The surface this antibody covers runs across short helices and the loops beside them on an HTH arsR-type domain-containing protein. It is a mixed patch, with acidic and basic side chains, a few leucines and prolines, and stretches of exposed backbone.

Target sequence: MDTTTFSALAEPTRLRMVEMLKDGPLSVGEIAEQLGLRQPQASKHLRVLLEAGLVEVEAQANRRNYRLRTEPLEALDAWLEAYRKMWNERFDNLDEYLRHLQSQGKE

The starting binder, an antibody Fv: VH: QVQLVQSGAEVKKPGSSVKVSCKASGGSFNIRFINWVRQAPGQGLEWMGGINTRNGKANYAQKFQGRVTITADKSTSTAYMELSSLRSEDTAVYYCARLFAFDEDTDTARSVWGQGTTVTVSS VL: QSVLTQPPSASGTPGQRVTISCSGSSSNIGAYYVNWYQQLPGTAPKLLIYDGDERPSGVPDRFSGSKSGTSASLAISGLQSEDEADYYCAATDHSFNNIVFGGGIKLTVL

Predicted starting complex, target first:
């Protein structure tokens, strides 16, 4: 799990850009227009997302389209899943321990 | 120069629907977003929703979710806004607009607005 | 009520500087740039200021915008009679699913 992903998503504009890109690729101009940003500001945010590996660029003629990369989100999902497994294992171990204590208690 | 030309005024009864058209003319239909903004008599501007005309994805203000449908037809360079279950409070001028368009070549922005379509809801 | 708050009216005399305010929140002005629209009587609005402080081609430099925290301001220096109009701030809002407008402010030139 790369902390760069969290840092890139912690900024509201960049999080909104990721949400927009869930519906397919967009150019910097489309993103800037929808968010009411100057294109240099949109490009700056998109550069951060690009450097974090959250988006990728396709050049088509004189256009740059940005698309969401799934790999970092899959890595985040996997990280969360491992965390959930760790919590469930601790709960299961506690339950086994409590049953062990009950079986030792009476009888 | 690109212009947005809207359909004419409409008089509607409560409970009915209205569909307003917005045609790009006088230039290329390389329009990325078309927004719909209404203005009731003597009132301010109210954003209703918009559509990315390239991919057909629309989004809507929460107030209008479920009552408004925004579509686009690239072959005719036309966007549409349909508002259903009309009430007297829906009496307004309805604008289609490209609210913000940045031109990289001239390093400046502009907006393009339709002339507005008056919808009157009365019994 | 409007998510972005503007006073309902303002006034000035020719040559004066007037400042028009717009108050929002961290979900809109605090996170995103502010655009300003001018609406002359009987006409469609037009973009007057973008990115909080930039002017479209053809907009006089006596119009200026600024932003501080969750508030934005439009200043008009050298006020002229043709500036009599309604002025709206607008911004993206991540709580309300996209664009929000202020309630508008009627500027009267005395």
């Amino acid at each position: 799990m790369d902390t760069t992903t969290f840092s890139a998503l912690a900024e509201p504009t960049r999080l909104r850009m990721v949400e927009m890109l869930k519906d397919g690729p967009l150019s910097v101009g489309e993103i800037a227009e929808q968010l009411g940003l100057r294109q240099p500001q949109a490009s700056k945010h998109l550069r951060v997302l690009l450097e974090a590996g959250l988006v990728e660029v396709e050049a088509q003629a004189n256009r740059r389209n940005y698309r969401l990369r799934t790999e970092p989100l899959e890595a985040l999902d996997a990280w969360l899943e491992a965390y959930r497994k760790m919590w469930n294992e601790r709960f299961d171990n506690l339950d086994e321990y409590l049953r062990h204590l009950q079986s030792q208690g009476k009888e | 120069q690109v212009q947005l030309v809207q359909s004419g005024a409409e008089v509607k009864k409560p409970g009915s629907s209205v569909k307003v058209s917005c045609k790009a003319s006088g230039g290329s239909f390389n329009i990325r977003f078309i927004n719909w903004v209404r203005q009731a008599p003597g009132q301010g501007l109210e954003w209703m929703g918009g559509i990315n005309t390239r991919n057909g994805k629309a989004n809507y203000a929460q107030k209008f979710q479920g009552r408004v449908t925004i579509t686009a037809d690239k072959s005719t360079s036309t966007a549409y806004m349909e508002l259903s279950s009309l009430r007297s409070e829906d009496t307004a001028v309805y604008y289609c607009a490209r609210l913000f368009a940045f031109d990289e070549d001239t390093d400046t922005a502009r907006s393009v607005w339709g002339q507005g379509t008056t919808v009157t809801v009365s019994s | 009520q409007s998510v972005l708050t503007q006073p309902p009216s303002a006034s000035g005399t020719p040559g004066q500087r007037v400042t028009i305010s717009c108050s929002g929140s961290s979900s809109n002005i605090g996170a995103y740039y502010v655009n300003w629209y001018q609406q002359l009587p009987g006409t469609a609005p037009k973009l007057l200021i973008y990115d909080g402080d930039e002017r479209p081609s053809g907009v006089p430099d006596r119009f200026s915008g600024s932003k501080s925290g969750t508030s934005a301001s439009l200043a008009i220096s050298g006020l002229q009679s043709e500036d009599e109009a309604d002025y709206y701030c607008a911004a993206t809002d991540h709580s309300f699913n996209n664009i929000v407008f202020g309630g508008g402010i009627k500027l009267t030139v005395l």

Every structure and binding effect described here comes from computation, with nothing measured. Residues are numbered sequentially along each chain, not by an antibody scheme. Each variant makes one substitution in the current lead, which at first is the starting design.

The first variant puts tyrosine in place of heavy-chain Arg54, in CDR-H2. The arginine lies against the target's Glu30 in a salt bridge, hydrogen-bonds to the target backbone at Pro25, and sits near the target's like-charged Arg63. Scoring the substitution suggests poorer predicted binding, and the lead is unchanged. The model cannot place this variant reliably, but a neutral ring has no way to keep the salt bridge.

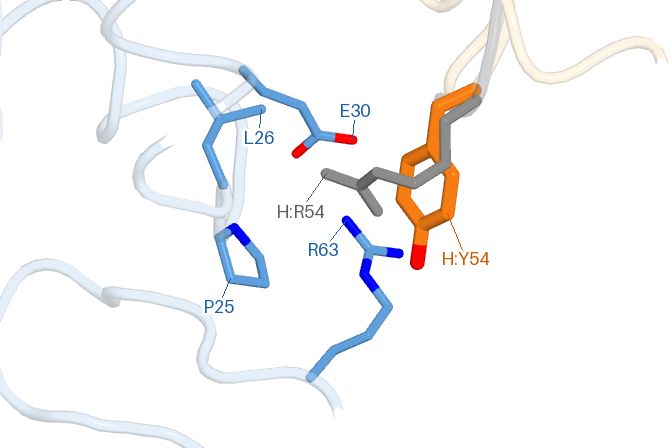
Tyrosine (orange) in place of heavy-chain Arg54 (gray), with the target's Pro25, Leu26, Glu30 and Arg63 in blue. Dashes in these pictures mark polar contacts in a single prediction; the text counts only contacts that most of the models share.

Next comes phenylalanine in place of the same heavy-chain Arg54, the partner of the target's Pro25 and Glu30. This variant is predicted to bind worse and is set aside. Its geometry is uncertain, though phenylalanine offers neither a charge nor a side-chain hydrogen bond.

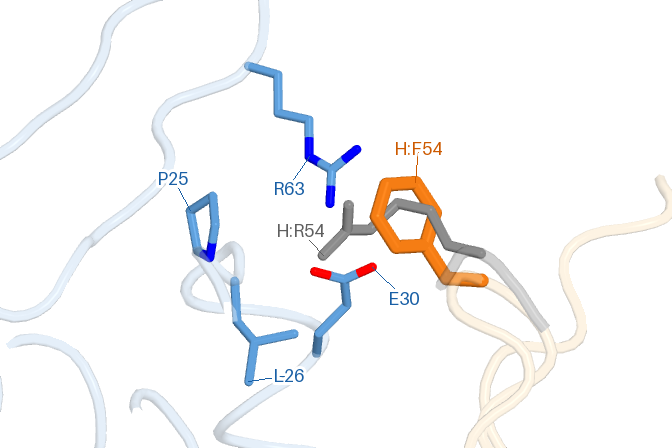
Phenylalanine in place of heavy-chain Arg54, with the target's Pro25, Glu30 and Arg63.

Leucine in place of heavy-chain Arg54 brings a smaller, branched side chain to the position facing the target's Pro25 and Glu30. Under this substitution, computed affinity goes down, so arginine stays. No dependable structure emerges, but the similar outcome for leucine and the rings points to lost polar contacts more than to bulk.

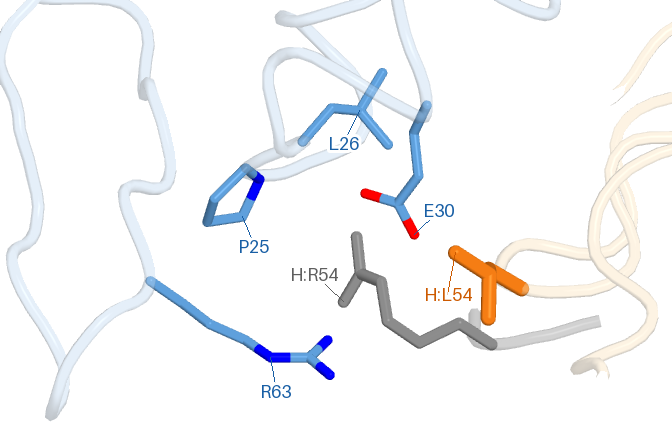
Leucine in place of heavy-chain Arg54, with the target's Pro25, Glu30 and Arg63.

In CDR-L1, tryptophan goes in place of light-chain Tyr32, which rests against the target's Thr13. Where this substitution is made, predicted affinity slips, and tyrosine is kept. The larger ring may fit poorly, or the hydroxyl may be missed; the modelled complex is too uncertain to say.

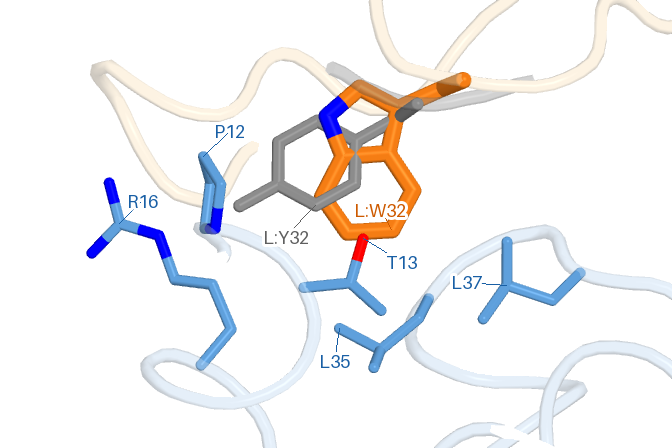
Tryptophan in place of light-chain Tyr32, with the target's Thr13, Leu35 and Leu37.

Lysine in place of light-chain Glu54 reverses a charge in CDR-L2, where the glutamate touches the target's Arg38 and forms a salt bridge with it. Scoring this substitution suggests better predicted binding, and the variant becomes the current lead. The salt bridge is gone, and the lysine now puts a positive charge near that arginine. These contacts do not explain the gain.

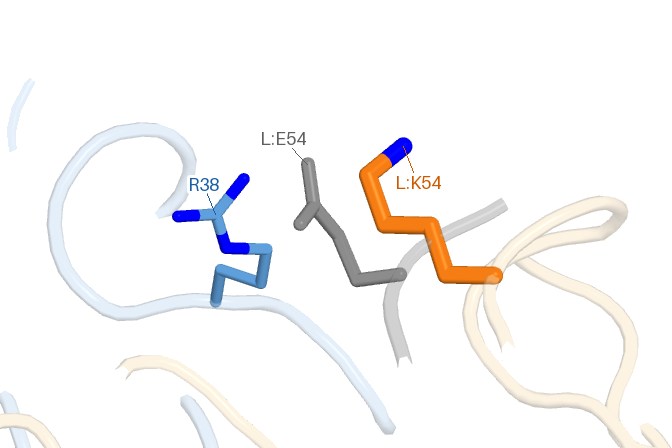
Lysine in place of light-chain Glu54, with the target's Arg38.

Another charge reversal puts glutamate in place of heavy-chain Arg54, which in this lead holds the target's Pro25 and Glu30 and also touches its Arg63. The variant is expected to bind far worse and is dropped. There is no trustworthy structure to inspect, but repulsion from the target's Glu30 is a plausible cause.

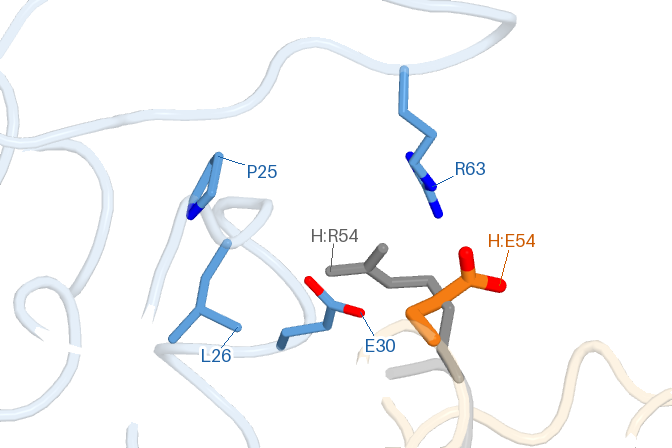
Glutamate in place of heavy-chain Arg54, with the target's Pro25, Glu30 and Arg63.

In CDR-H3, aspartate in place of heavy-chain Glu104 shortens an acidic side chain that leans on the target's Gln39. Under this substitution, predicted affinity goes up, and the aspartate joins light-chain Lys54 in the current lead. It still touches the target's Gln39 and adds a salt bridge to neighbouring Arg38. With one less methylene, the carboxylate seems better placed to meet the arginine.

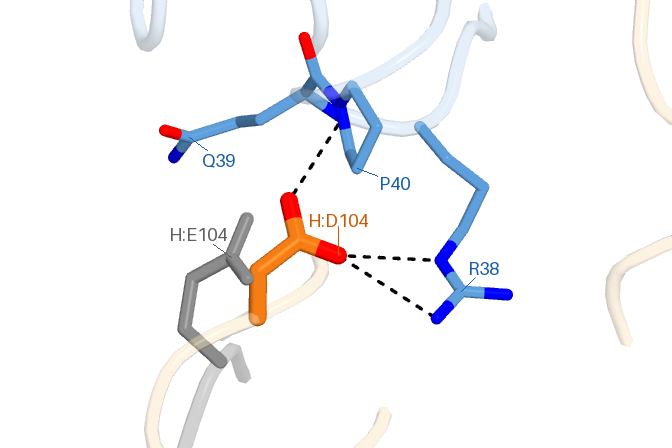
Aspartate in place of heavy-chain Glu104, with the target's Arg38, Gln39 and Pro40.

Proline then goes in place of heavy-chain Asp104, which contacts the target's Arg38 and Gln39. With this change, modelled affinity falls sharply, so aspartate remains. Proline keeps the contact with the glutamine but loses the salt bridge. That loss probably matters, and proline's constrained backbone may also disturb the loop.

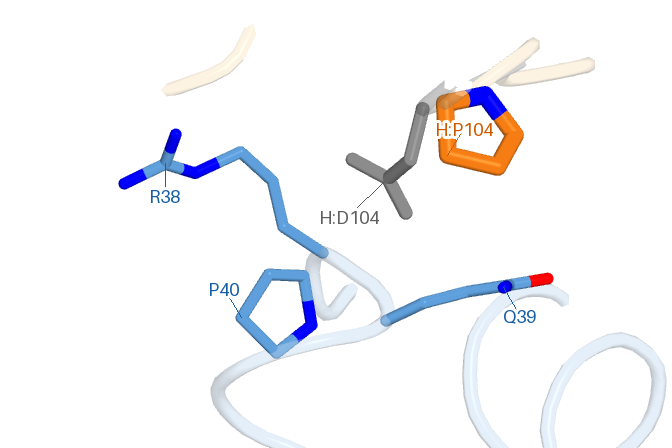
Proline in place of heavy-chain Asp104, with the target's Arg38, Gln39 and Pro40.

In the same loop, glutamine goes in place of heavy-chain Phe100, which only grazes the target's Glu33 in the current lead. The calculation suggests much poorer binding, and phenylalanine is retained. The variant has no reliable bound arrangement, and so faint a contact hardly accounts for the loss. The ring may help hold CDR-H3 in shape.

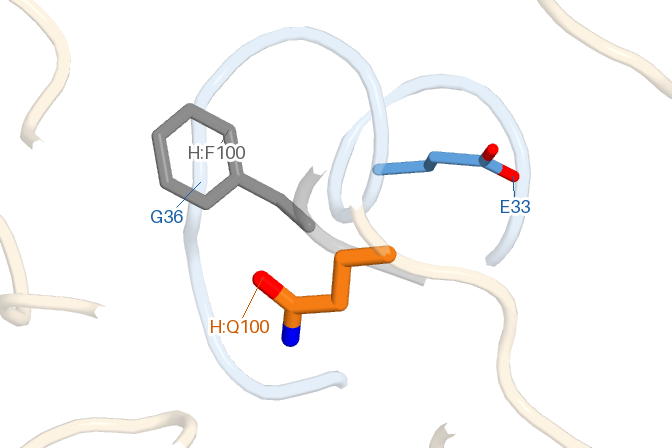
Glutamine in place of heavy-chain Phe100, with the target's Glu33 and Gly36.

Back in CDR-H2, asparagine in place of heavy-chain Lys57 changes a residue that lies against the target's Asp23. This variant is predicted to bind about equally well and is not carried forward. The asparagine hydrogen-bonds to the backbone of that aspartate, and heavy-chain Arg54 picks up contact with the target's Arg63. The new contacts appear to be an even trade for the old.

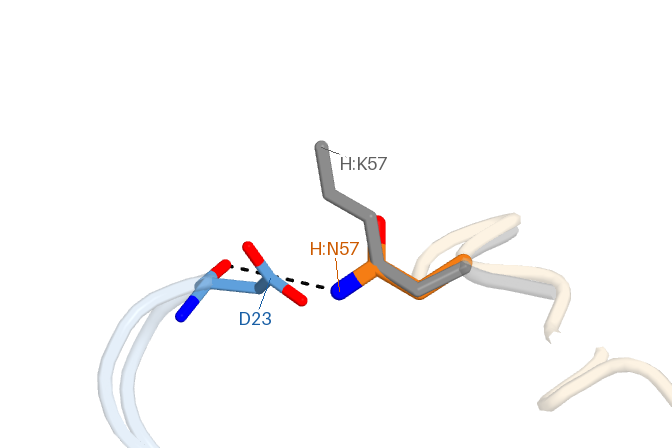
Asparagine in place of heavy-chain Lys57, with the target's Asp23.

Phenylalanine goes in place of heavy-chain Arg98, which forms a salt bridge with the target's Glu33 from the base of CDR-H3. Under this substitution, computed affinity goes down steeply, and the lead keeps its arginine. The model settles on no convincing complex. A likely reason is that the ring leaves the glutamate without its charged partner.

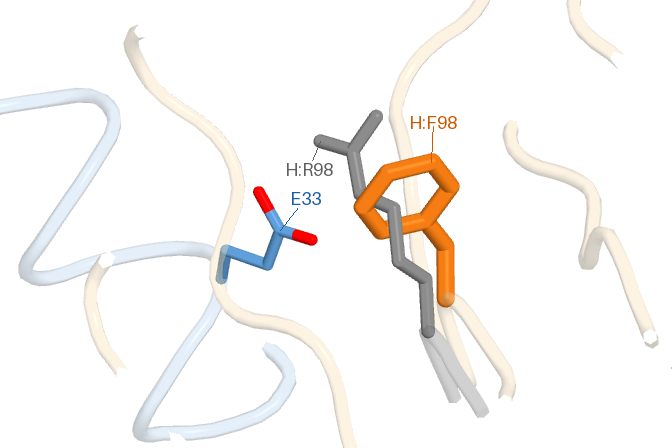
Phenylalanine in place of heavy-chain Arg98, with the target's Glu33.

In CDR-L3, tyrosine goes in place of light-chain Asn97, which touches the target's Arg16. Where this substitution is made, predicted affinity is roughly preserved, and the lead stays as it is. The tyrosine reaches further, lying against the target's Arg16 and Met20 and hydrogen-bonding to the backbone of both. Extra contacts evidently need not mean a better prediction.

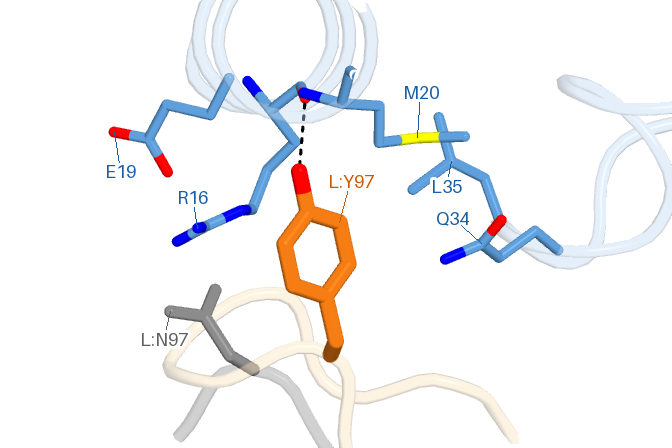
Tyrosine in place of light-chain Asn97, with the target's Arg16, Glu19 and Met20.

Glutamate in place of heavy-chain Arg54 comes up again, now in a lead carrying heavy-chain Asp104. The arginine still bonds to the target's Pro25 backbone and Glu30. Scoring suggests far poorer predicted binding, and the variant is discarded. This time the glutamate can be placed: it forms a salt bridge with the target's Arg63 but also sits against its Glu30. The new pairing apparently cannot repay the lost bonds and the meeting of two acids.

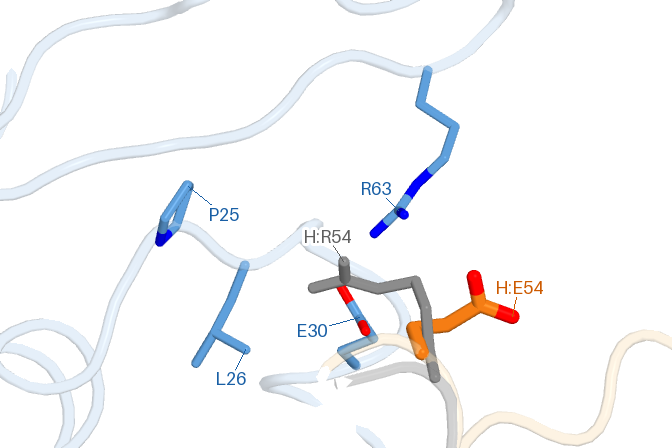
Glutamate in place of heavy-chain Arg54, with the target's Pro25, Leu26, Glu30 and Arg63.

In CDR-H1, asparagine goes in place of heavy-chain Arg32, which lies across the target's Gly29 and Glu30 and hydrogen-bonds to the glycine's backbone. The variant is expected to bind much worse, so arginine stays. Only the contact with the glutamate survives. Asparagine is probably too short to reach the glycine, and it removes a positive charge beside an acidic helix.

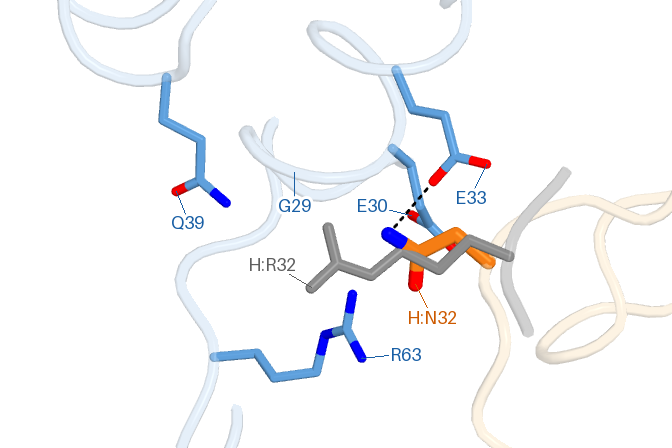
Asparagine in place of heavy-chain Arg32, with the target's Gly29, Glu30 and Glu33.

Leucine goes in place of light-chain Tyr33 in CDR-L1. The tyrosine sits against the target's loop of Gly36, Leu37 and Arg38, sharing a backbone-to-backbone hydrogen bond with the glycine. Under this substitution, predicted affinity goes up, and the variant becomes the current lead. Leucine keeps the same partners and the same hydrogen bond, so the contacts leave the gain unexplained. A smaller side chain may simply fit the loop more comfortably.

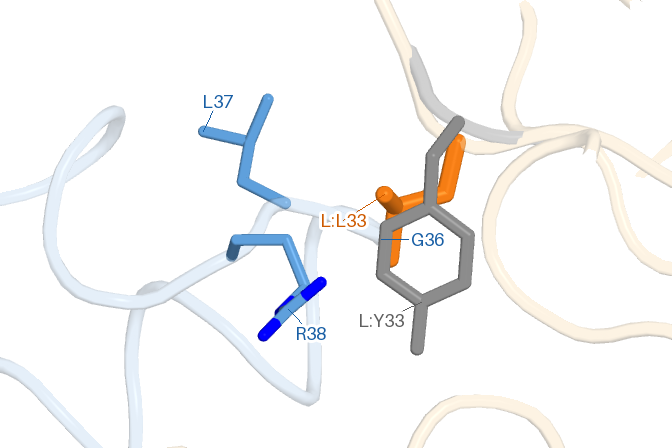
Leucine in place of light-chain Tyr33, with the target's Gly36, Leu37 and Arg38.

That lead is the best design overall. It combines light-chain Lys54, heavy-chain Asp104 and light-chain Leu33, and is predicted to bind far better than the starting design, with a confidently modelled interface.

Final sequence: VH: QVQLVQSGAEVKKPGSSVKVSCKASGGSFNIRFINWVRQAPGQGLEWMGGINTRNGKANYAQKFQGRVTITADKSTSTAYMELSSLRSEDTAVYYCARLFAFDDDTDTARSVWGQGTTVTVSS VL: QSVLTQPPSASGTPGQRVTISCSGSSSNIGAYLVNWYQQLPGTAPKLLIYDGDKRPSGVPDRFSGSKSGTSASLAISGLQSEDEADYYCAATDHSFNNIVFGGGIKLTVL

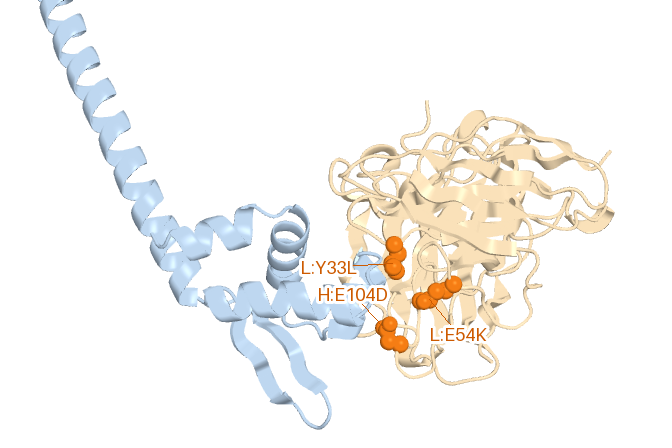
The whole final complex, with the target in pale blue, the binder in pale orange and the side chains that differ from the start as orange spheres.

Against this target, the predictions favor long, positive side chains facing the acidic helix: heavy-chain Arg32 and Arg54 at the target's Glu30, and heavy-chain Arg98 at its Glu33. Around the target's Arg38 they favor well-placed acids, notably aspartate at heavy-chain 104. Heavy-chain Asp107 and light-chain Asp51 also pair with that arginine in the final model, though neither is varied here. Charge matching has limits, since lysine outranks glutamate at light-chain 54.

Near the target's Gly36 and Leu37, the predictions prefer leucine to tyrosine at light-chain 33, tyrosine to tryptophan at light-chain 32, and phenylalanine to glutamine at heavy-chain 100. Heavy-chain 57 and light-chain 97 each tolerate the one alternative tried. The changes they most disfavor are an acid at heavy-chain 54, proline at heavy-chain 104, loss of the ring at heavy-chain 100, and the neutral replacements tried for heavy-chain Arg32 and Arg98.